Client: The target is an RNA-binding protein from Aureitalea marina, possibly just one domain: MAKRKRSEQSMGDALNEILGKGPLSRGLDKVRVAEAWNAVMGPAIEKYTDRIYLENQTLYVSLSSSVLREELSYGREKIVRLLNEQLEKELVKELVLR

The starting antibody Fv is: VH: EVQLVQSGAELKKPGESLKISCKASGYNFTTHWTVWVRQMPGEGLEWMGSIYPLDSATRYSLSFEGRVTFSVDKSTTTAYLQWSSLKVSDSAIYYCARGDSLLYALIYLDPWGQGTLVTVSS VL: DIVMTQSPSSLSASVGDRVTITCRASQSIGKYLNWYQQKPGKAPKVLIYAASRLQSGIPSRFSGSGSGSHFTLTISSLQPEDFATYYCQEVNWNLRFTFGQGTKVEIK

Predicted starting complex, target first:
Amino acid sequence: MAKRKRSEQSMGDALNEILGKGPLSRGLDKVRVAEAWNAVMGPAIEKYTDRIYLENQTLYVSLSSSVLREELSYGREKIVRLLNEQLEKELVKELVLR
Amino acid sequence: EVQLVQSGAELKKPGESLKISCKASGYNFTTHWTVWVRQMPGEGLEWMGSIYPLDSATRYSLSFEGRVTFSVDKSTTTAYLQWSSLKVSDSAIYYCARGDSLLYALIYLDPWGQGTLVTVSS
Amino acid sequence: DIVMTQSPSSLSASVGDRVTITCRASQSIGKYLNWYQQKPGKAPKVLIYAASRLQSGIPSRFSGSGSGSHFTLTISSLQPEDFATYYCQEVNWNLRFTFGQGTKVEIK
Repeated sequence: MAKRKRSEQSMGDALNEILGKGPLSRGLDKVRVAEAWNAVMGPAIEKYTDRIYLENQTLYVSLSSSVLREELSYGREKIVRLLNEQLEKELVKELVLR
Repeated sequence: EVQLVQSGAELKKPGESLKISCKASGYNFTTHWTVWVRQMPGEGLEWMGSIYPLDSATRYSLSFEGRVTFSVDKSTTTAYLQWSSLKVSDSAIYYCARGDSLLYALIYLDPWGQGTLVTVSS
Repeated sequence: DIVMTQSPSSLSASVGDRVTITCRASQSIGKYLNWYQQKPGKAPKVLIYAASRLQSGIPSRFSGSGSGSHFTLTISSLQPEDFATYYCQEVNWNLRFTFGQGTKVEIK
């Protein structure tokens, strides 16, 4: 992930970890995972990403290009590792491409 | 085998148009970036811009925007670099290269074409 | 556009020397930094990608380090075939592939 622009991010991250193992924390994790997807995959693939959501540590991604979906399917495990490295946390265990 | 084969050397006069080619083989041309790089005699590498063949989306360096045009022909897996009006200062070697990965976080340029020497002189 | 600044622009070194080349980005680019080697009359070839990952087939005397805006390429023991020009290259999230000015490594 590109370094976030504000030092307030690290304070906000600490506060989130203190406050939340509930719905608020899960909502923030979903936003962070979507941002990590775009950082790992880049704007070309972001353009074809219709829907992305995280549920029960499975990341579901809908792609509007069947060619990209097929090409990316060969690297699911590597994509999961890169996403979690970007997040600095094991939020994703499985990737489903639709 | 993954390779990029560029068209042959060109000798042109100022004001002439030119279109050079980069033929790709051995990989999925449509889902990988194709990148154009200029190297003037005795100088370093200059990124000119990139094209994504799946949808022909382009990014131009500020130095080259408006001066060149990138295009692709997906049916022949060929990328093109084009000038409408050459200048003597366009004399250089022009490389095409593939963005090796679909994953932006790991992308690098590999392979490179062999280069096309363009000489523009009166 | 991001500006990539290499230093030094050239250096002379002997076989066996440890050589360090630096690259600075005008903005933070995370680890999205590659290193290339180019010999006269040849297309460049990638040595290091993602700041520190060694490309297959590249000798282990080459290593890369850094993140953010400051990066180094190190050749631990310079060999005769390493006399070349070296370029850093950022891969900007906006799909730019900006190169540094290059560092020419010459034999002395």

Where do they meet?

Consultant: On a mostly helical surface spanning target residues 38–48, 65–72 and 78–85. Antibody residues carry HC or LC for heavy or light chain, numbered sequentially along each; unprefixed residues are the target's. Every structure and binding effect here comes from computation, not experiment.

Client: Does G to T at HC position 99, in CDR-H3, reduce binding? The glycine has no steady target contact.

Consultant: No, predicted binding increases, making this candidate the current lead. Threonine has no steady contact either, so the interface offers no explanation; it may stiffen the loop.

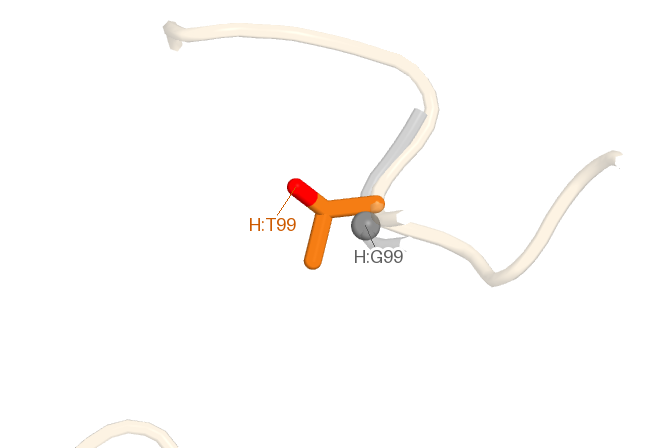
G to T at HC position 99, with no target residue near enough to draw; close-ups show old side chains gray, new ones orange and target residues blue. Throughout, dashed lines are the polar contacts of just the one model drawn; only those that persist from model to model count as bonds in the text.

Client: HC Y52 in CDR-H2 rests against A44. Can Y to E at position 52 out-bind the current lead?

Consultant: No, it falls far short in the prediction, with no reliable bound arrangement. A carboxylate probably cannot replace the ring's nonpolar cover over alanine.

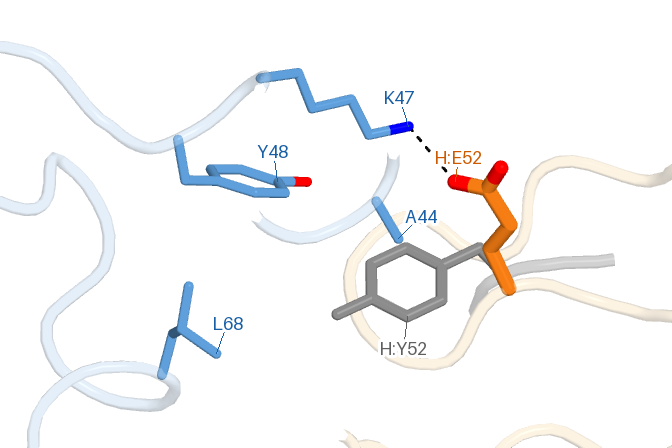
Y to E at HC position 52, near A44, K47 and Y48.

Client: Suppose we introduce L to D at HC position 54, which lies against Y48 and L68. What happens?

Consultant: Expected binding drops sharply, and the complex cannot be modelled with confidence. Burying a charge against those hydrophobic side chains is likely costly.

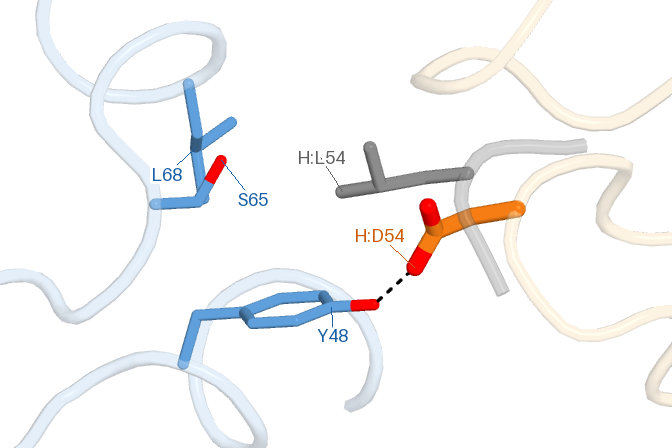
L to D at HC position 54, near Y48 and L68.

Client: HC T31 in CDR-H1 touches V67, L68 and E71. Does T to V at position 31 weaken binding?

Consultant: No, computed binding strengthens, and the swap stays. Valine contacts L68 and E71, while HC Y104 loses its packing on M41. Trading a hydroxyl for a methyl plausibly suits this largely nonpolar patch.

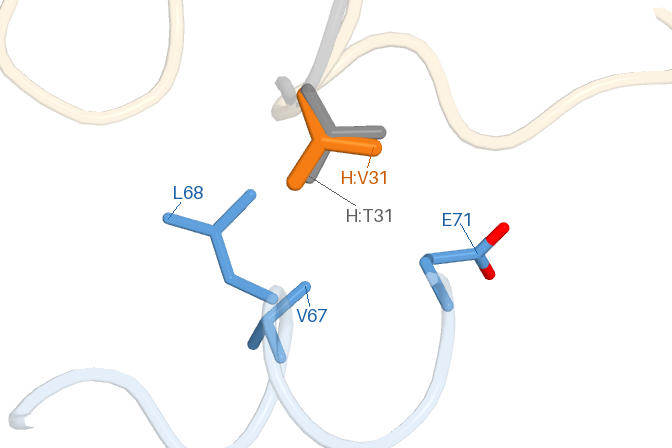
T to V at HC position 31, near V67, L68 and E71.

Client: Can V to Y at HC position 31, against L68 and E71, beat the current lead?

Consultant: No, it is predicted to be far weaker, with no trustworthy placement. The ring is probably too large here.

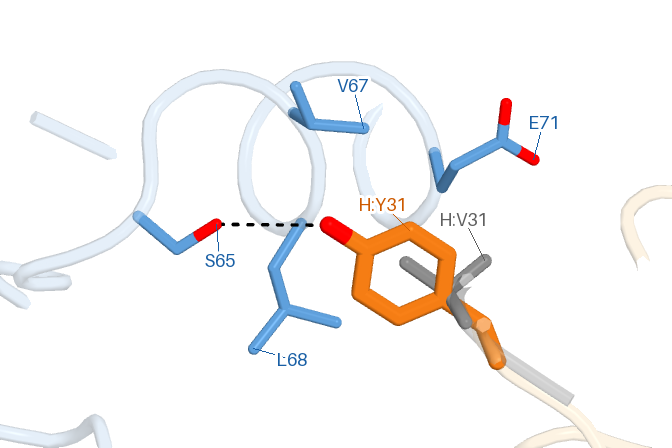
V to Y at HC position 31, near V67, L68 and E71.

Client: What happens with T to I at HC position 30, H to Y at HC position 32 and W to Y at LC position 93 together? HC T30 grazes V67, HC H32 has no steady contact, and LC W93 in CDR-L3 covers N38, G42 and P43.

Consultant: Predicted binding decreases. HC I30 packs against V67, HC Y32 hydrogen-bonds to E71, and LC Y93 touches N38 and P43 and hydrogen-bonds to E46. However, HC N28 stops packing against E71. The added contacts don't explain the decline, and no single swap can be blamed.

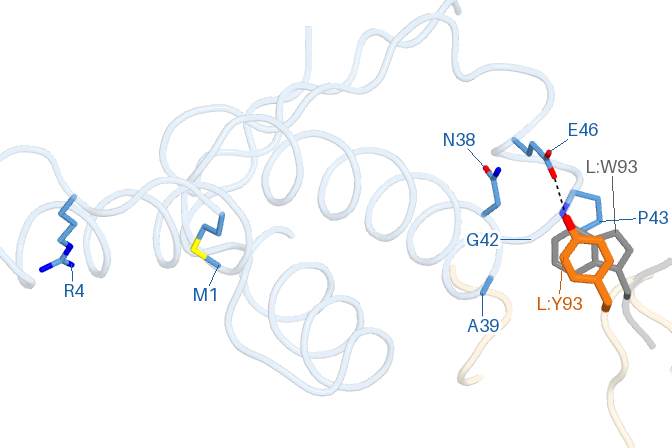
W to Y at LC position 93, near N38, G42, P43 and E46.

Client: LC R53 in CDR-L2 forms a salt bridge with E85. Does R to S at position 53 reduce binding?

Consultant: No, modelled binding holds, and the current lead keeps arginine. Serine has no steady contact; HC Y104 gains a backbone hydrogen bond with M41, and HC L103 leaves K78. The bridge seems dispensable, perhaps because water competes for it.

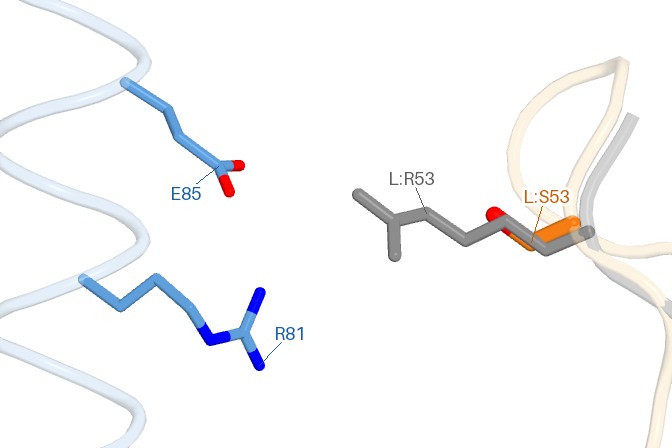
R to S at LC position 53, near R81 and E85.

Client: Can a candidate with L to I at HC position 103, Y to H at LC position 32 and W to Y at LC position 93 out-bind the current lead? HC L103 contacts M41, K78 and I79, LC Y32 brushes A39, and LC W93 covers N38, G42 and P43.

Consultant: Yes, it is predicted to, and all three carry forward. HC I103 nestles among V40, M41, I79 and L82, while LC H32 has no steady contact. LC Y93 keeps the tryptophan's packing and adds hydrogen bonds to E46 and the N38 backbone. HC Y104 gains packing and a backbone hydrogen bond with M41. A closer fit may explain the gain, but the credit can't be divided.

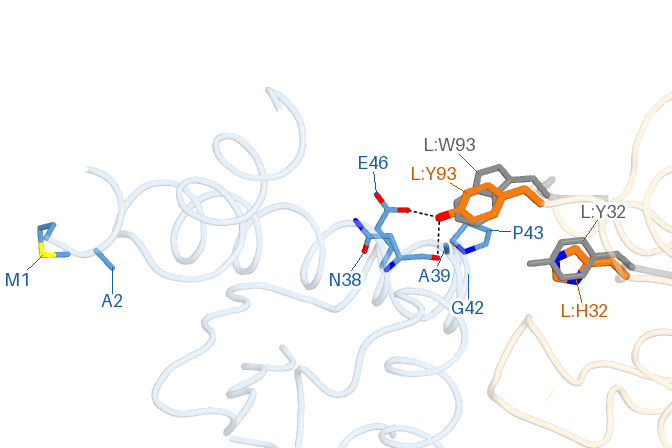
W to Y at LC position 93 and Y to H at LC position 32, near N38, A39, P43 and E46.

Client: HC A105 touches V40, and their backbones hydrogen-bond. What follows from A to P at position 105?

Consultant: Computed binding falls steeply. Proline still touches V40, but the hydrogen bond disappears. HC Y104 also loses M41 and G42, though HC I103 reaches K78. Lacking an amide hydrogen, proline probably disrupts the backbone pairing that positions this loop.

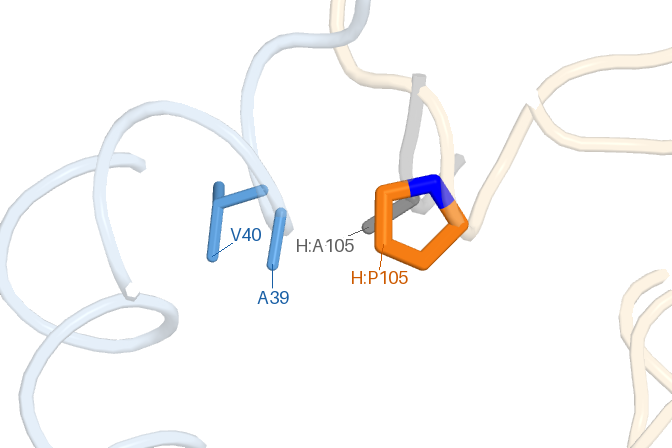
A to P at HC position 105, near A39 and V40.

Client: In the current lead, HC V31 meets V67, L68 and E71. Does V to A at position 31 cost binding?

Consultant: No, predicted binding is about level, and valine stays. Alanine touches only E71, suggesting that being small and nonpolar matters more than filling the patch.

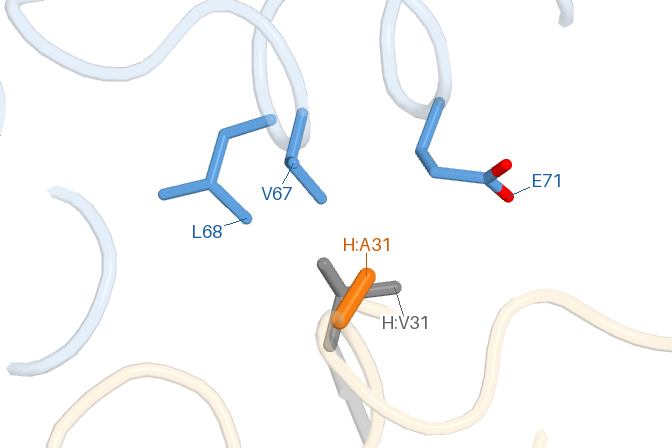
V to A at HC position 31, near V67, L68 and E71.

Client: Can Y to R at HC position 52, over A44, outdo the current lead?

Consultant: No, expected binding is weaker. Arginine packs against A44 and hydrogen-bonds to its backbone, but sits near the positive K47, and HC N28 loses its packing on E71. Repulsion may contribute; since glutamate also loses, a neutral ring seems preferable to either charge.

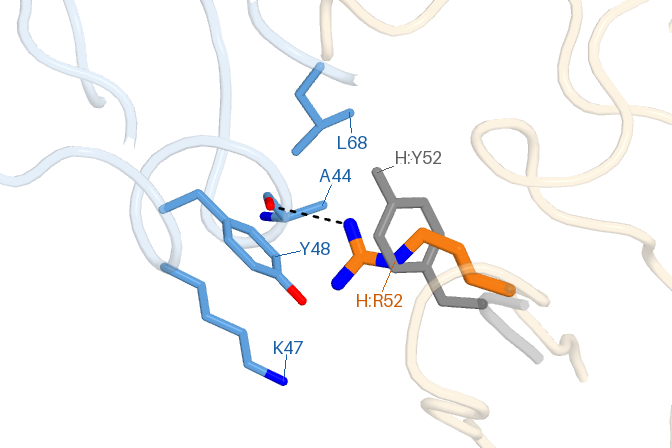
Y to R at HC position 52, near A44, K47 and Y48.

Client: Say we introduce D to Y at HC position 55, whose aspartate salt-bridges K47 and hydrogen-bonds to Y48. What happens?

Consultant: Modelled binding decreases greatly. Tyrosine lies against A44, K47 and Y48 and hydrogen-bonds to the A44 backbone, but HC W33 loses A44 and HC L54 loses Y48. Extra packing apparently cannot replace the charge pair.

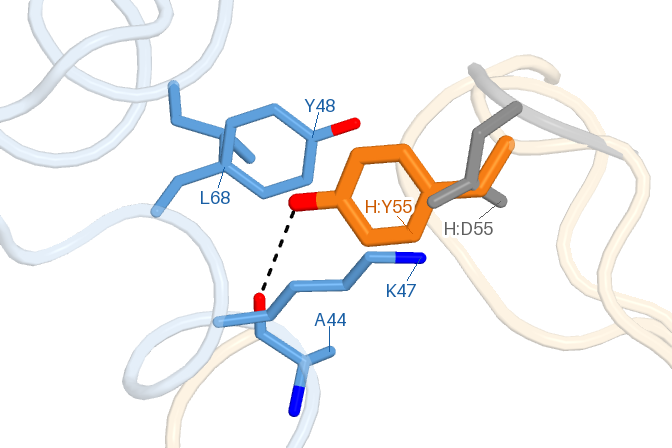
D to Y at HC position 55, near A44, K47 and Y48.

Client: HC I103 sits among V40, M41, I79 and L82. Does I to Y at position 103 reduce binding?

Consultant: No, it holds in the prediction, so isoleucine remains. Tyrosine trades V40 for L72 and K78, while HC Y104 stops packing against M41. This hydrophobic groove seems to accept a ring without rewarding it.

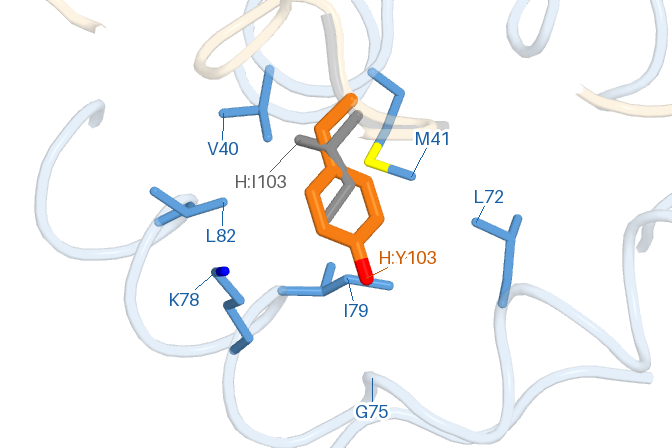
I to Y at HC position 103, near M41, L72, K78, I79 and L82.

Client: Can D to Y at HC position 55, Y to L at HC position 104 and Y to L at LC position 93 together beat the current lead? HC D55 holds K47 and Y48; HC Y104 pairs backbones with V40 and M41 and touches G42; LC Y93 engages N38, G42, P43 and E46.

Consultant: No, predicted binding is much weaker, and the pose is uncertain. Losing HC D55 could account for that alone, so the leucines can't be judged separately.

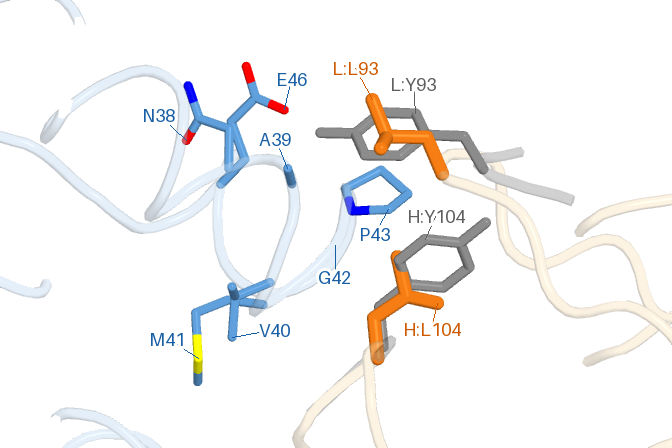
Y to L at HC position 104 and LC position 93, near target residues 38–43 and E46.

Client: What happens with just Y to I at LC position 93, where tyrosine covers N38, G42 and P43 and hydrogen-bonds to N38 and E46?

Consultant: Computed binding decreases. Isoleucine retains only P43, probably because it lacks the ring's reach and hydroxyl.

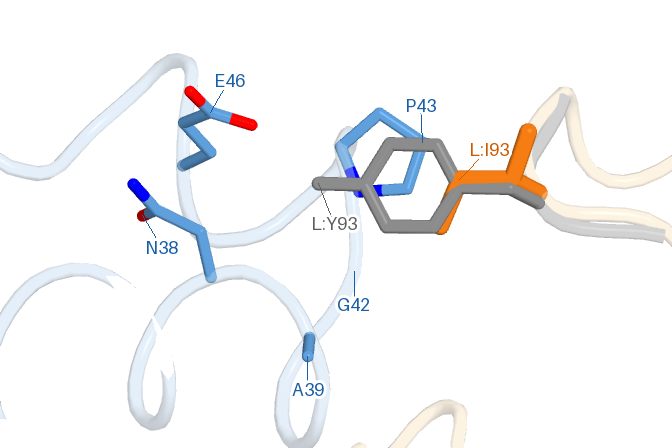
Y to I at LC position 93, near N38, P43 and E46.

Client: Does Y to G at LC position 93, from those same contacts, reduce binding?

Consultant: Yes, predicted binding declines. Glycine only skims P43, and HC Y104 loses its backbone bond with M41, though HC I103 gains K78. Again, the ring's coverage appears useful.

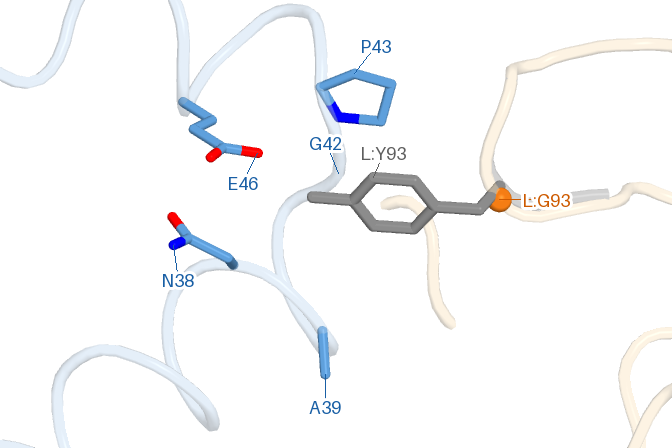
Y to G at LC position 93, near N38, P43 and E46.

Client: HC I107 in CDR-H3 has no steady target contact. Can I to M at position 107 out-bind the current lead?

Consultant: Yes, in the prediction it can, and it becomes the current lead. Methionine makes no steady contact either, so any reason is speculative; it might support the loop from within.

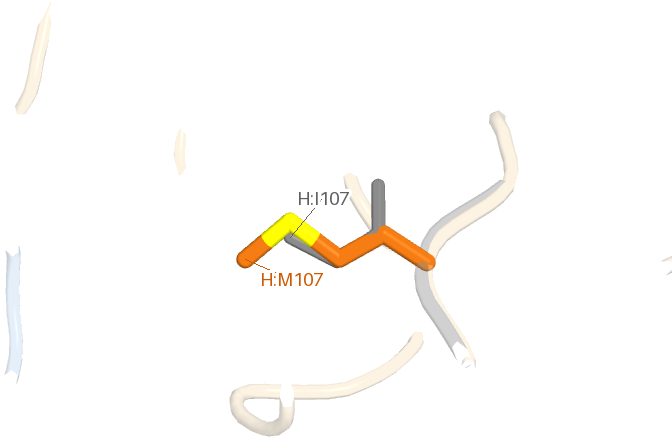
I to M at HC position 107, with no target residue near enough to draw.

Client: And D to I at HC position 55, which grips K47 and Y48: what happens?

Consultant: Expected binding drops heavily. Isoleucine scarcely reaches either residue, and HC W33 and HC Y52 both lose A44. As with tyrosine, losing the carboxylate seems to unsettle the surrounding contacts.

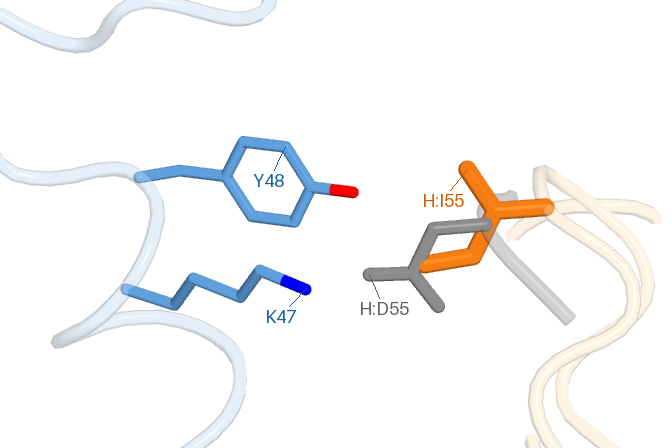
D to I at HC position 55, near K47 and Y48.

Client: Which candidate is best overall?

Consultant: The one carrying HC V31, T99, I103 and M107 with LC H32 and Y93. Its interface is confidently modelled, and its predicted binding far exceeds the starting antibody's: VH: EVQLVQSGAELKKPGESLKISCKASGYNFTVHWTVWVRQMPGEGLEWMGSIYPLDSATRYSLSFEGRVTFSVDKSTTTAYLQWSSLKVSDSAIYYCARTDSLIYALMYLDPWGQGTLVTVSS VL: DIVMTQSPSSLSASVGDRVTITCRASQSIGKHLNWYQQKPGKAPKVLIYAASRLQSGIPSRFSGSGSGSHFTLTISSLQPEDFATYYCQEVNYNLRFTFGQGTKVEIK

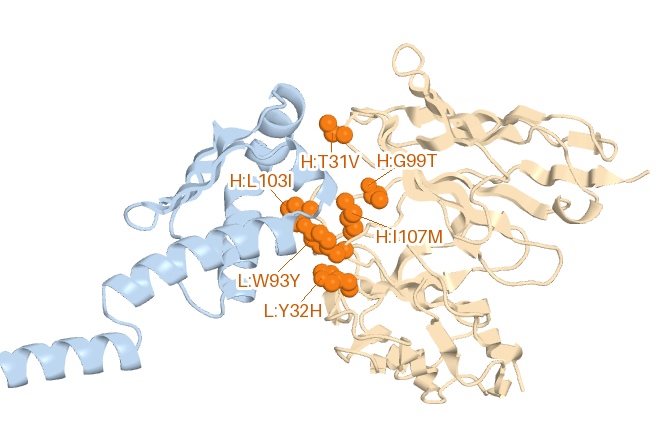
The final complex, with the target pale blue, the antibody pale orange and changed side chains as orange spheres.

Client: So what does this target want?

Consultant: The predictions favor aspartate at HC 55 for K47 and Y48, flanked by a neutral ring at HC 52 over A44 and a hydrophobic HC 54 against Y48 and L68. They favor intact backbone pairing of HC 104 and 105 with V40 and M41, a sizeable hydrophobic HC 103 against M41, I79 and L82, a small nonpolar HC 31, and tyrosine at LC 93 reaching N38 and E46. Threonine at HC 99 and methionine at HC 107 appear to help indirectly, while the salt bridge to E85 looks optional. Avoid charge at HC 52, acid at HC 54, a bulky ring at HC 31, proline at HC 105, and losing either the HC 55 carboxylate or the LC 93 ring.